Side-chain swaps in a minibinder against a Flavobacterium response regulator

The target is a response regulator from Flavobacterium: MNELRPIVLIDDDVDDIDMLIEAYKALPYKNELLTFHDSSEAYHYLTKNTVVPCLIISDMLMPKLTGLELYEKLRAFPGFKEYYIPFVFFSGAPVPPPTMGDNDLIMHYYFEKQCDFGELKKLLDTIIRQHSTVLEQ

The starting binder is: PSEEERVLLRIQELSKRYLRERGENYDVEVYLSPYGEAVIVVYLPLSVPLKRLDEIGFAFIDIAKEHGYDAKDPKKPVYVNLVQREPR

Structure prediction before any mutation:
């Protein structure tokens, strides 16, 4: 049975997420792409539907929940404790976010957003190859 | 500079030295968060593979621990932000 776990993109900027969607379509990956403009909606969808992604790529600065807050809420959700789900963050500026305190994860991976489509496609390809949990390994 | 600032600068210096001893000259900054947490930020090219990122991150965590900032200490924790970007 071939089961490809989805890749999740979370970014509240409509133009950025539209470019990411088009960049992903130009790459050869078969994984379903789940996209969200709202971090709270992403949280509820993933926890309600028992969806275990192979990779979550999230913007850091978002209304309601930051990327780190979303990560912490998902990690605390009982249904996800048994799974390693890679999380990486896009940052529009390489500024560390303030912490919320209770955080067991000691290392965070950030990538600078790219405005050029070709560079964004290459960046997205690099992120997926480096960080996704894929069965073909 | 305060004692706390001296410790953070020492962590930063030792982290930079760790990299230089391995031929790597990445920018490293160490901050104290508003909650008293040590934050080590390193800026790396996209070409650095995940295995090397993890080695660097854990080395920095060990350096911080030797100087009183332990990931498991709720009073003085540490974490590492690994920021990949194009070289400047």
């Amino acid at each position: 049975m071939n089961e490809l776990r989805p890749i999740v993109l979370i970014d509240d900027d409509v133009d950025d997420i539209d470019m990411l969607i088009e960049a992903y379509k130009a790459l050869p990956y078969k994984n379903e792409l789940l996209t969200f403009h709202d971090s709270s909606e992403a949280y509820h969808y993933l926890t309600k539907n028992t969806v275990v992604p192979c990779l979550i790529i999230s913007d850091m600065l978002m209304p309601k929940l930051t990327g780190l807050e979303l990560y912490e809420k998902l990690r605390a959700f009982p249904g996800f404790k048994e799974y390693y789900i890679p999380f990486v963050f896009f940052s529009g500026a390489p500024v560390p976010p303030p912490t919320m305190g209770d955080n067991d994860l000691i290392m965070h991976y950030y990538f600078e957003k790219q405005c050029d489509f070709g560079e964004l496609k290459k960046l997205l390809d690099t992120i997926i190859r480096q960080h996704s949990t894929v069965l073909e390994q | 500079p305060s004692e706390e600032e001296r410790v953070l600068l020492r962590i930063q210096e030792l982290s930079k030295r760790y990299l230089r001893e391995r031929g790597e000259n990445y920018d490293v900054e160490v901050y104290l968060s508003p909650y008293g947490e040590a934050v080590i930020v390193v800026y790396l090219p996209l070409s650095v593979p995940l295995k090397r990122l993890d080695e660097i991150g854990f080395a920095f965590i060990d350096i911080a621990k030797e100087h009183g900032y332990d990931a498991k200490d709720p009073k003085k924790p540490v974490y590492v932000n690994l920021v990949q970007r194009e070289p400047r």

Every structure here is modeled, and every binding outcome is predicted from such models rather than measured.

What does V41I/L46M/Y79L/V83W do to the starting binder?

Result: It is predicted to destabilize the complex, so the start remains the incumbent. Originally, binder Leu46 rests against target Phe111 and Leu123, and binder Tyr79 against target Ile106 and His108. The mutant cannot be placed reliably, leaving the cause unknown.

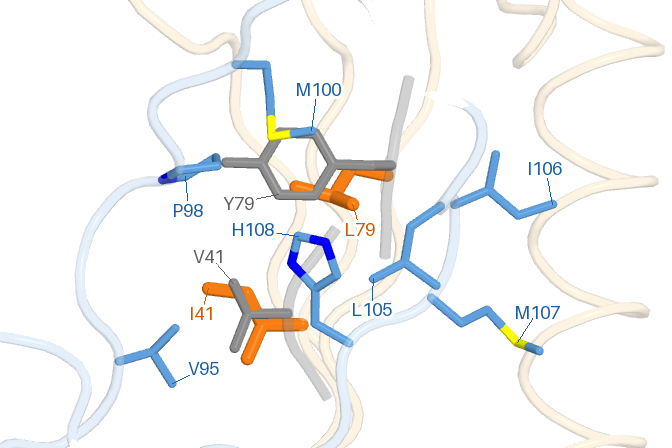
Y79L/V41I, with old side chains gray, new ones orange and target residues blue, including Val95, Ile106 and His108. Each close-up shows one of several predicted models, with close polar atoms joined by dashes; the text follows the consensus of the predictions, so the two can differ.

How does E86F fare alone?

Result: Predicted to stabilize the complex, it becomes the incumbent. The binder's loop glutamate sits near target Glu119, whereas phenylalanine lies against target Gln114, Glu119 and Lys122. Relieving charge repulsion and covering these side chains' carbon stems probably both help.

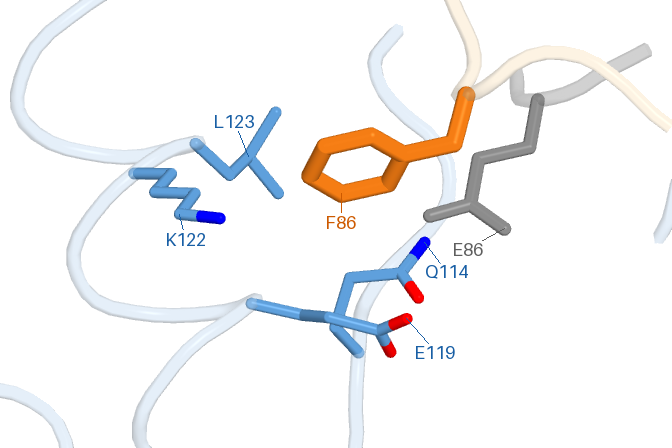
E86F beside target Gln114, Glu119 and Lys122.

What follows from adding L53Q/L82F/V83F?

Result: Further stabilization is predicted, and all three swaps carry forward. On the binder's third strand, Phe82 keeps leucine's contacts, while Phe83 reaches beyond target Tyr110 to Ser91, Ala93, Pro94 and Glu112. That broader coverage may outweigh the binder helix's reduced contact with target Tyr109 at position 53.

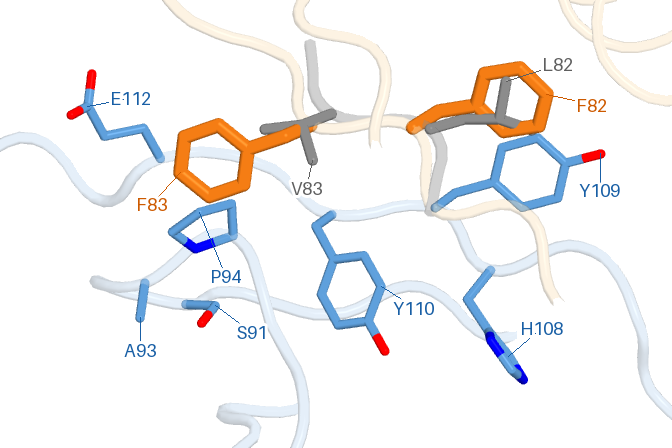
L82F/V83F among target Pro94, Tyr109 and Tyr110.

How does A71L/F82Y/F86Y compare?

Result: It is predicted to destabilize the complex greatly and is discarded. All three positions keep their partners, although binder Gln84 loses its hydrogen bond to target Gln130. Burying the added hydroxyls could be costly, but the contacts offer no clear explanation.

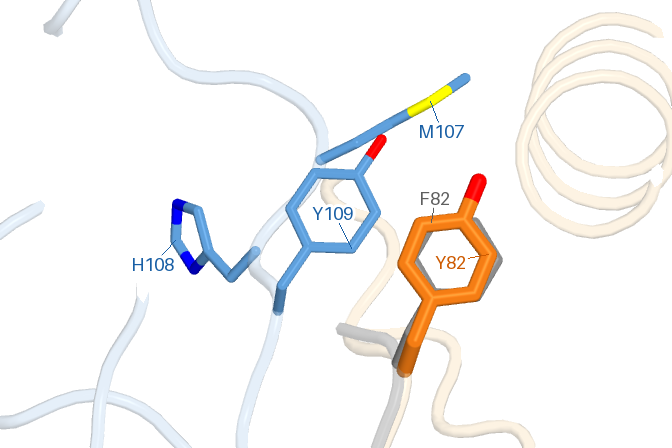
F82Y with target Met107, His108 and Tyr109.

What about P34E/Y43R/D54Q/F83V?

Result: Predicted stability is about unchanged, and the incumbent stays. Binder Val83 gives up the ring's broad contact, and binder Gln54 lacks aspartate's hydrogen bond to target Tyr109. A new salt bridge from binder Arg43 to target Glu112 may compensate.

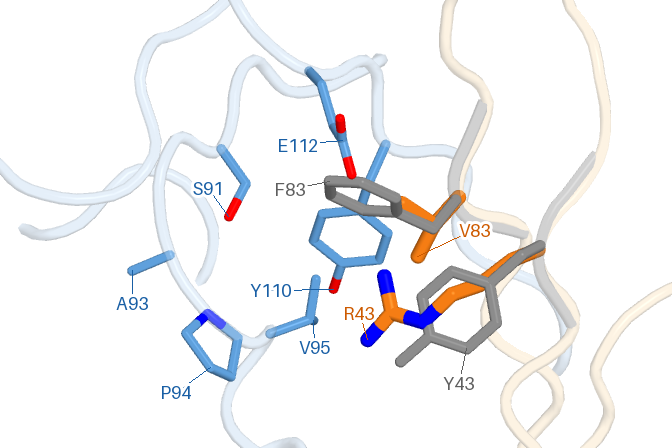
F83V/Y43R near target Pro94, Tyr110 and Glu112.

What does I61R do by itself?

Result: The swap is predicted to destabilize the complex and is dropped. From the binder's second helix, both side chains touch target Ile106. Arginine finds no salt bridge here, so its charge plausibly suits that nonpolar neighbor poorly.

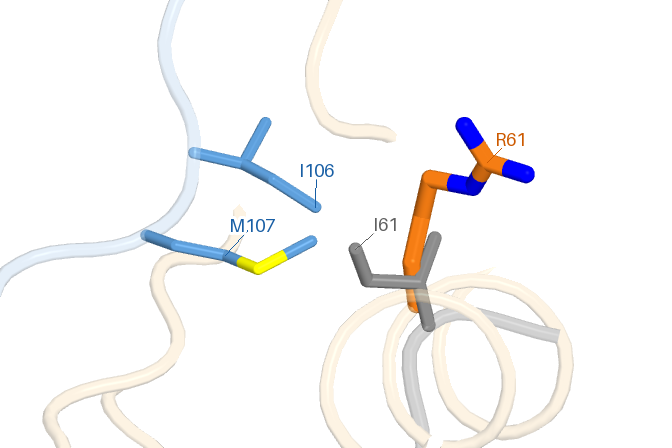
I61R beside target Ile106 and Met107.

How does the complex respond to N81S/F82I/Q84V?

Result: Strong destabilization is predicted, so the incumbent stands. The binder strand keeps its backbone pairing, but Ser81 loses the hydrogen bond to target His108, Ile82 the contact with target Met107, and Val84 the hydrogen bond to target Gln130. Backbone pairing apparently needs side-chain support.

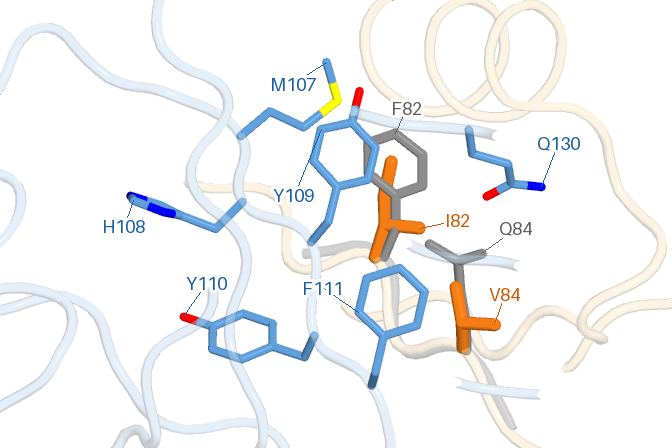
F82I/Q84V with target Met107, Tyr109, Phe111 and Gln130.

What is the effect of L50I/V80S/F82T/R85K?

Result: This mutant is predicted to destabilize the complex and is set aside. Backbone hydrogen bonds again survive, but the binder's small, polar Thr82 no longer covers target Met107 and Tyr109, a likely contributor. Binder Ile50 also lacks leucine's contact with target Gln130.

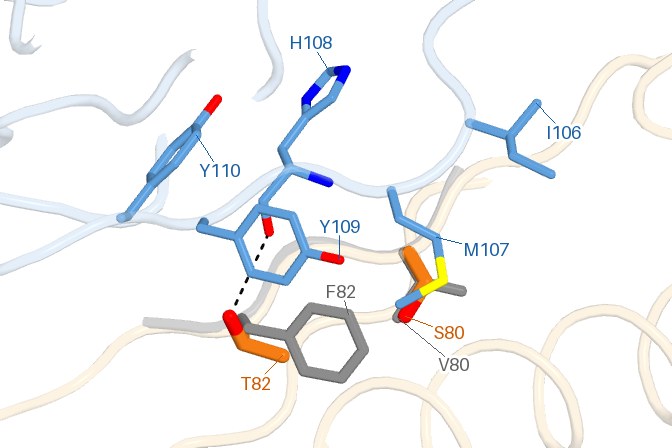
F82T/V80S along target Ile106 through Tyr110.

Where does Y35L/L46R/Y79Q lead?

Result: The complex is predicted to be greatly destabilized, and the incumbent remains. Arginine at binder loop position 46 abandons target Phe111 and Leu123, while binder Gln79 loses target Leu105 and Ile106. Polar replacements seem ill suited to these hydrophobic patches.

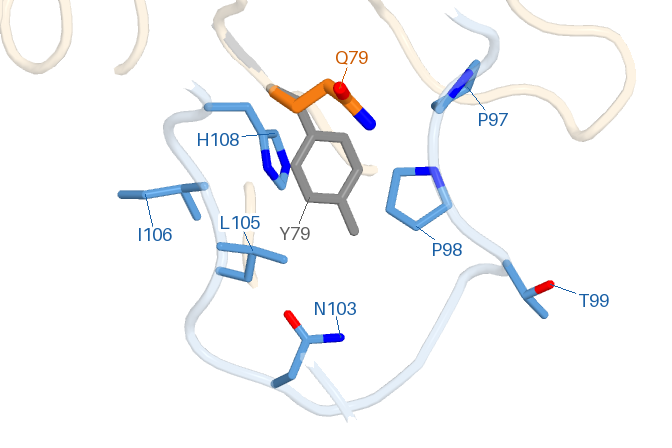
Y79Q among target Pro97, Leu105, Ile106 and His108.

What happens with Y35A/E37D/F86L?

Result: Predicted stability holds roughly level, and the swaps are not kept. Binder positions 35 and 37 lose their contacts with target Pro98, Thr99 and Met100, suggesting these are dispensable. Binder Leu86 retains phenylalanine's partners, so a ring may be unnecessary there.

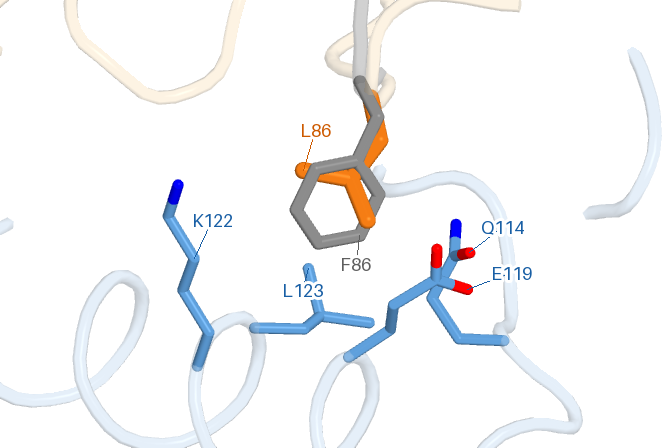
F86L beside target Gln114, Glu119 and Lys122.

How does I61V/A71V/N81F fare?

Result: It is predicted to destabilize the complex, leaving the incumbent in place. Both binder valines still touch target Ile106. Binder Phe81 lies against target Pro97, His108 and Tyr110 but cannot make asparagine's hydrogen bond to that histidine, which may matter.

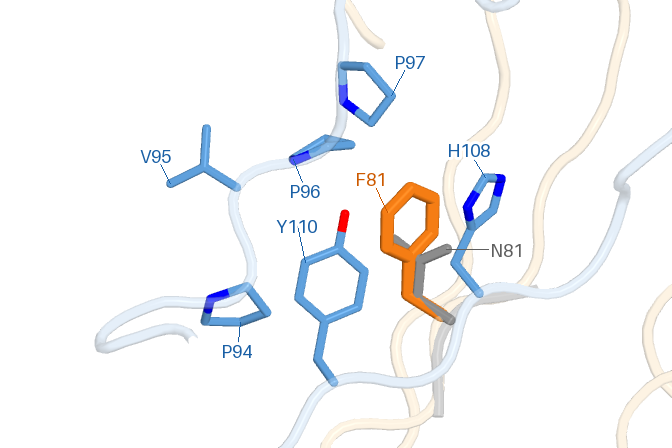
N81F with target Pro97, His108 and Tyr110.

What does E37M/D54E/Y69E change?

Result: The mutant is predicted to stabilize the complex and takes over as incumbent. Binder positions 37 and 54 lose hydrogen bonds to target Thr99 and Tyr109, respectively, and position 69 has no lasting contact. Binder Pro34 and Tyr79 newly meet target Pro96 and Pro97, but the contacts do not readily explain the gain.

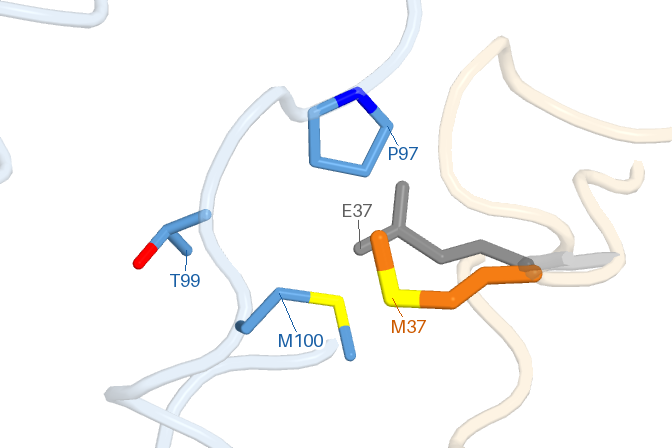
E37M near target Pro97, Thr99 and Met100.

How does F58Q/Q84R/F86L compare?

Result: Severe destabilization of the complex is predicted, and the mutant is rejected. In the incumbent, binder Phe58 touches target Met107 and binder Gln84 touches target Phe111. Added polarity and charge might disturb these contacts, but the mutant's placement is too uncertain to tell.

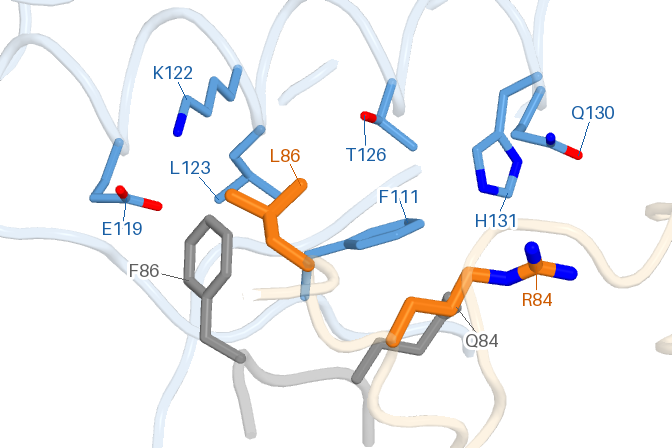
Q84R/F86L with target Phe111, Glu119, Lys122 and Gln130.

What comes of V48L/N81Q/F86Y?

Result: These swaps are predicted to destabilize the complex and are dropped. Binder Gln81 preserves asparagine's current contacts, with target Val95 and Tyr110. Binder Tyr86 leaves target Lys122 and hydrogen-bonds to the backbone of target Glu119 and Leu123, while binder Leu48 bonds through its backbone to target Gln130. Extra hydrogen bonds evidently guarantee no gain.

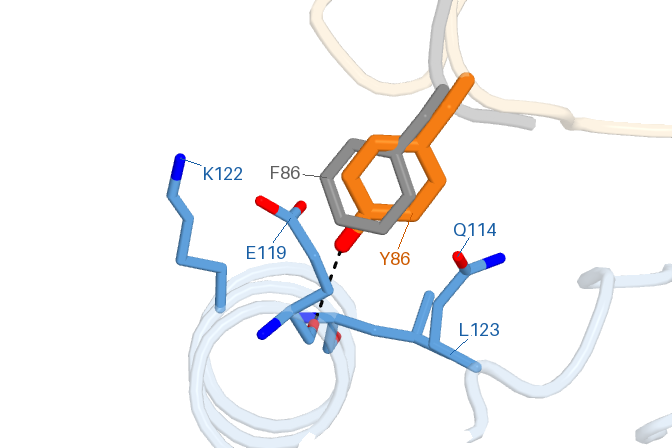
F86Y beside target Glu119, Lys122 and Leu123.

What about A38V/I61R/K72R/N81Q?

Result: Together they are predicted to stabilize the complex, giving a new incumbent. Binder Arg61 now leaves target Ile106 for Leu105 and a salt bridge with Asp104. That charge partner may explain the contrast with I61R alone, though no swap is isolated. Binder Gln81 keeps the same partners, while Val38 and Arg72 make no lasting target contact.

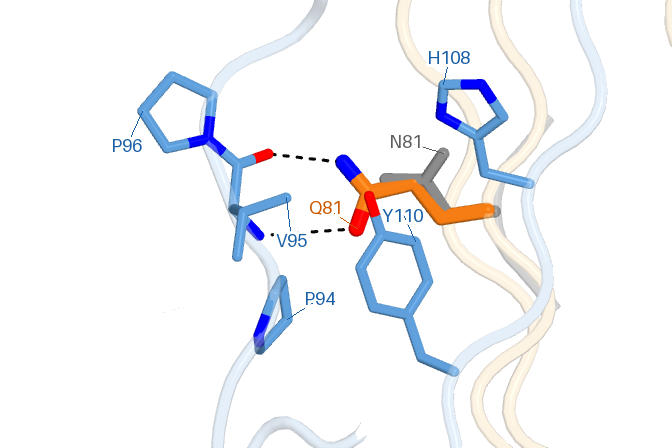
N81Q near target Val95, His108 and Tyr110.

What does Q84L do alone?

Result: The swap is predicted to be about neutral and is not adopted. Binder Leu84 keeps contact with target Phe111 but loses hydrogen bonds to target Gln130 and the Glu112 backbone. A new salt bridge between binder Arg88 and target Glu119 may offset this.

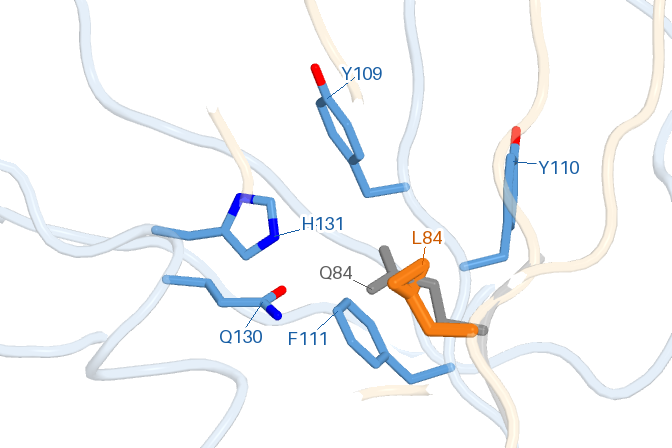
Q84L with target Tyr110, Phe111 and Gln130.

How does Y31W fare?

Result: Predicted stability hardly moves, so tyrosine stays. On the binder's first strand, tyrosine only grazes target Val95, Pro96 and Pro97, whereas tryptophan settles against target Pro94. Binder Phe83 and Arg85 each lose some contact, perhaps canceling any benefit.

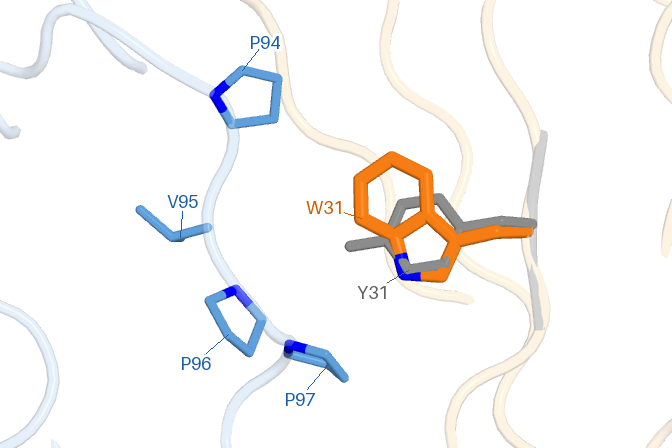
Y31W alongside target Pro94 through Pro97.

The best design carries E37M/A38V/L53Q/D54E/I61R/Y69E/K72R/N81Q/L82F/V83F/E86F, which together are predicted to stabilize the complex greatly relative to the start. Its sequence is: PSEEERVLLRIQELSKRYLRERGENYDVEVYLSPYGMVVIVVYLPLSVPLKRQEEIGFAFRDIAKEHGEDARDPKKPVYVQFFQRFPR

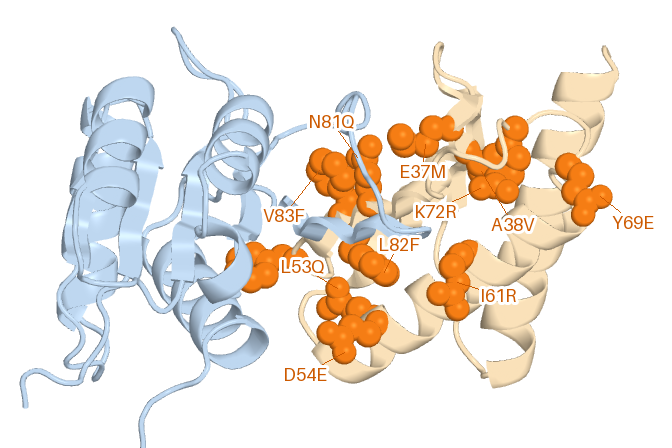
The whole final complex, with the target pale blue, the binder pale orange and side chains differing from the start as orange spheres.

The predictions favor a binder strand, positions 78 to 84, whose backbone pairs with target Asp104 through Glu112 and whose side chains cover the neighboring surface. On the binder, they favor aromatic Tyr79, Phe82 and Phe83, an amide at 81 that can hydrogen-bond, and nonpolar Leu46 against target Phe111 and Leu123. Most of these preferences are inferred from combined swaps, and Phe83 can be replaced when other changes accompany it. The clearest is a hydrophobic residue instead of glutamate at binder position 86, beside target Glu119. Binder position 84 accepts glutamine or leucine, and Arg61 appears favored only where it reaches target Asp104.

The predictions disfavor mutants that put unpartnered charges against hydrophobic patches, small branched side chains at binder position 82, or tyrosine at binder positions 82 or 86.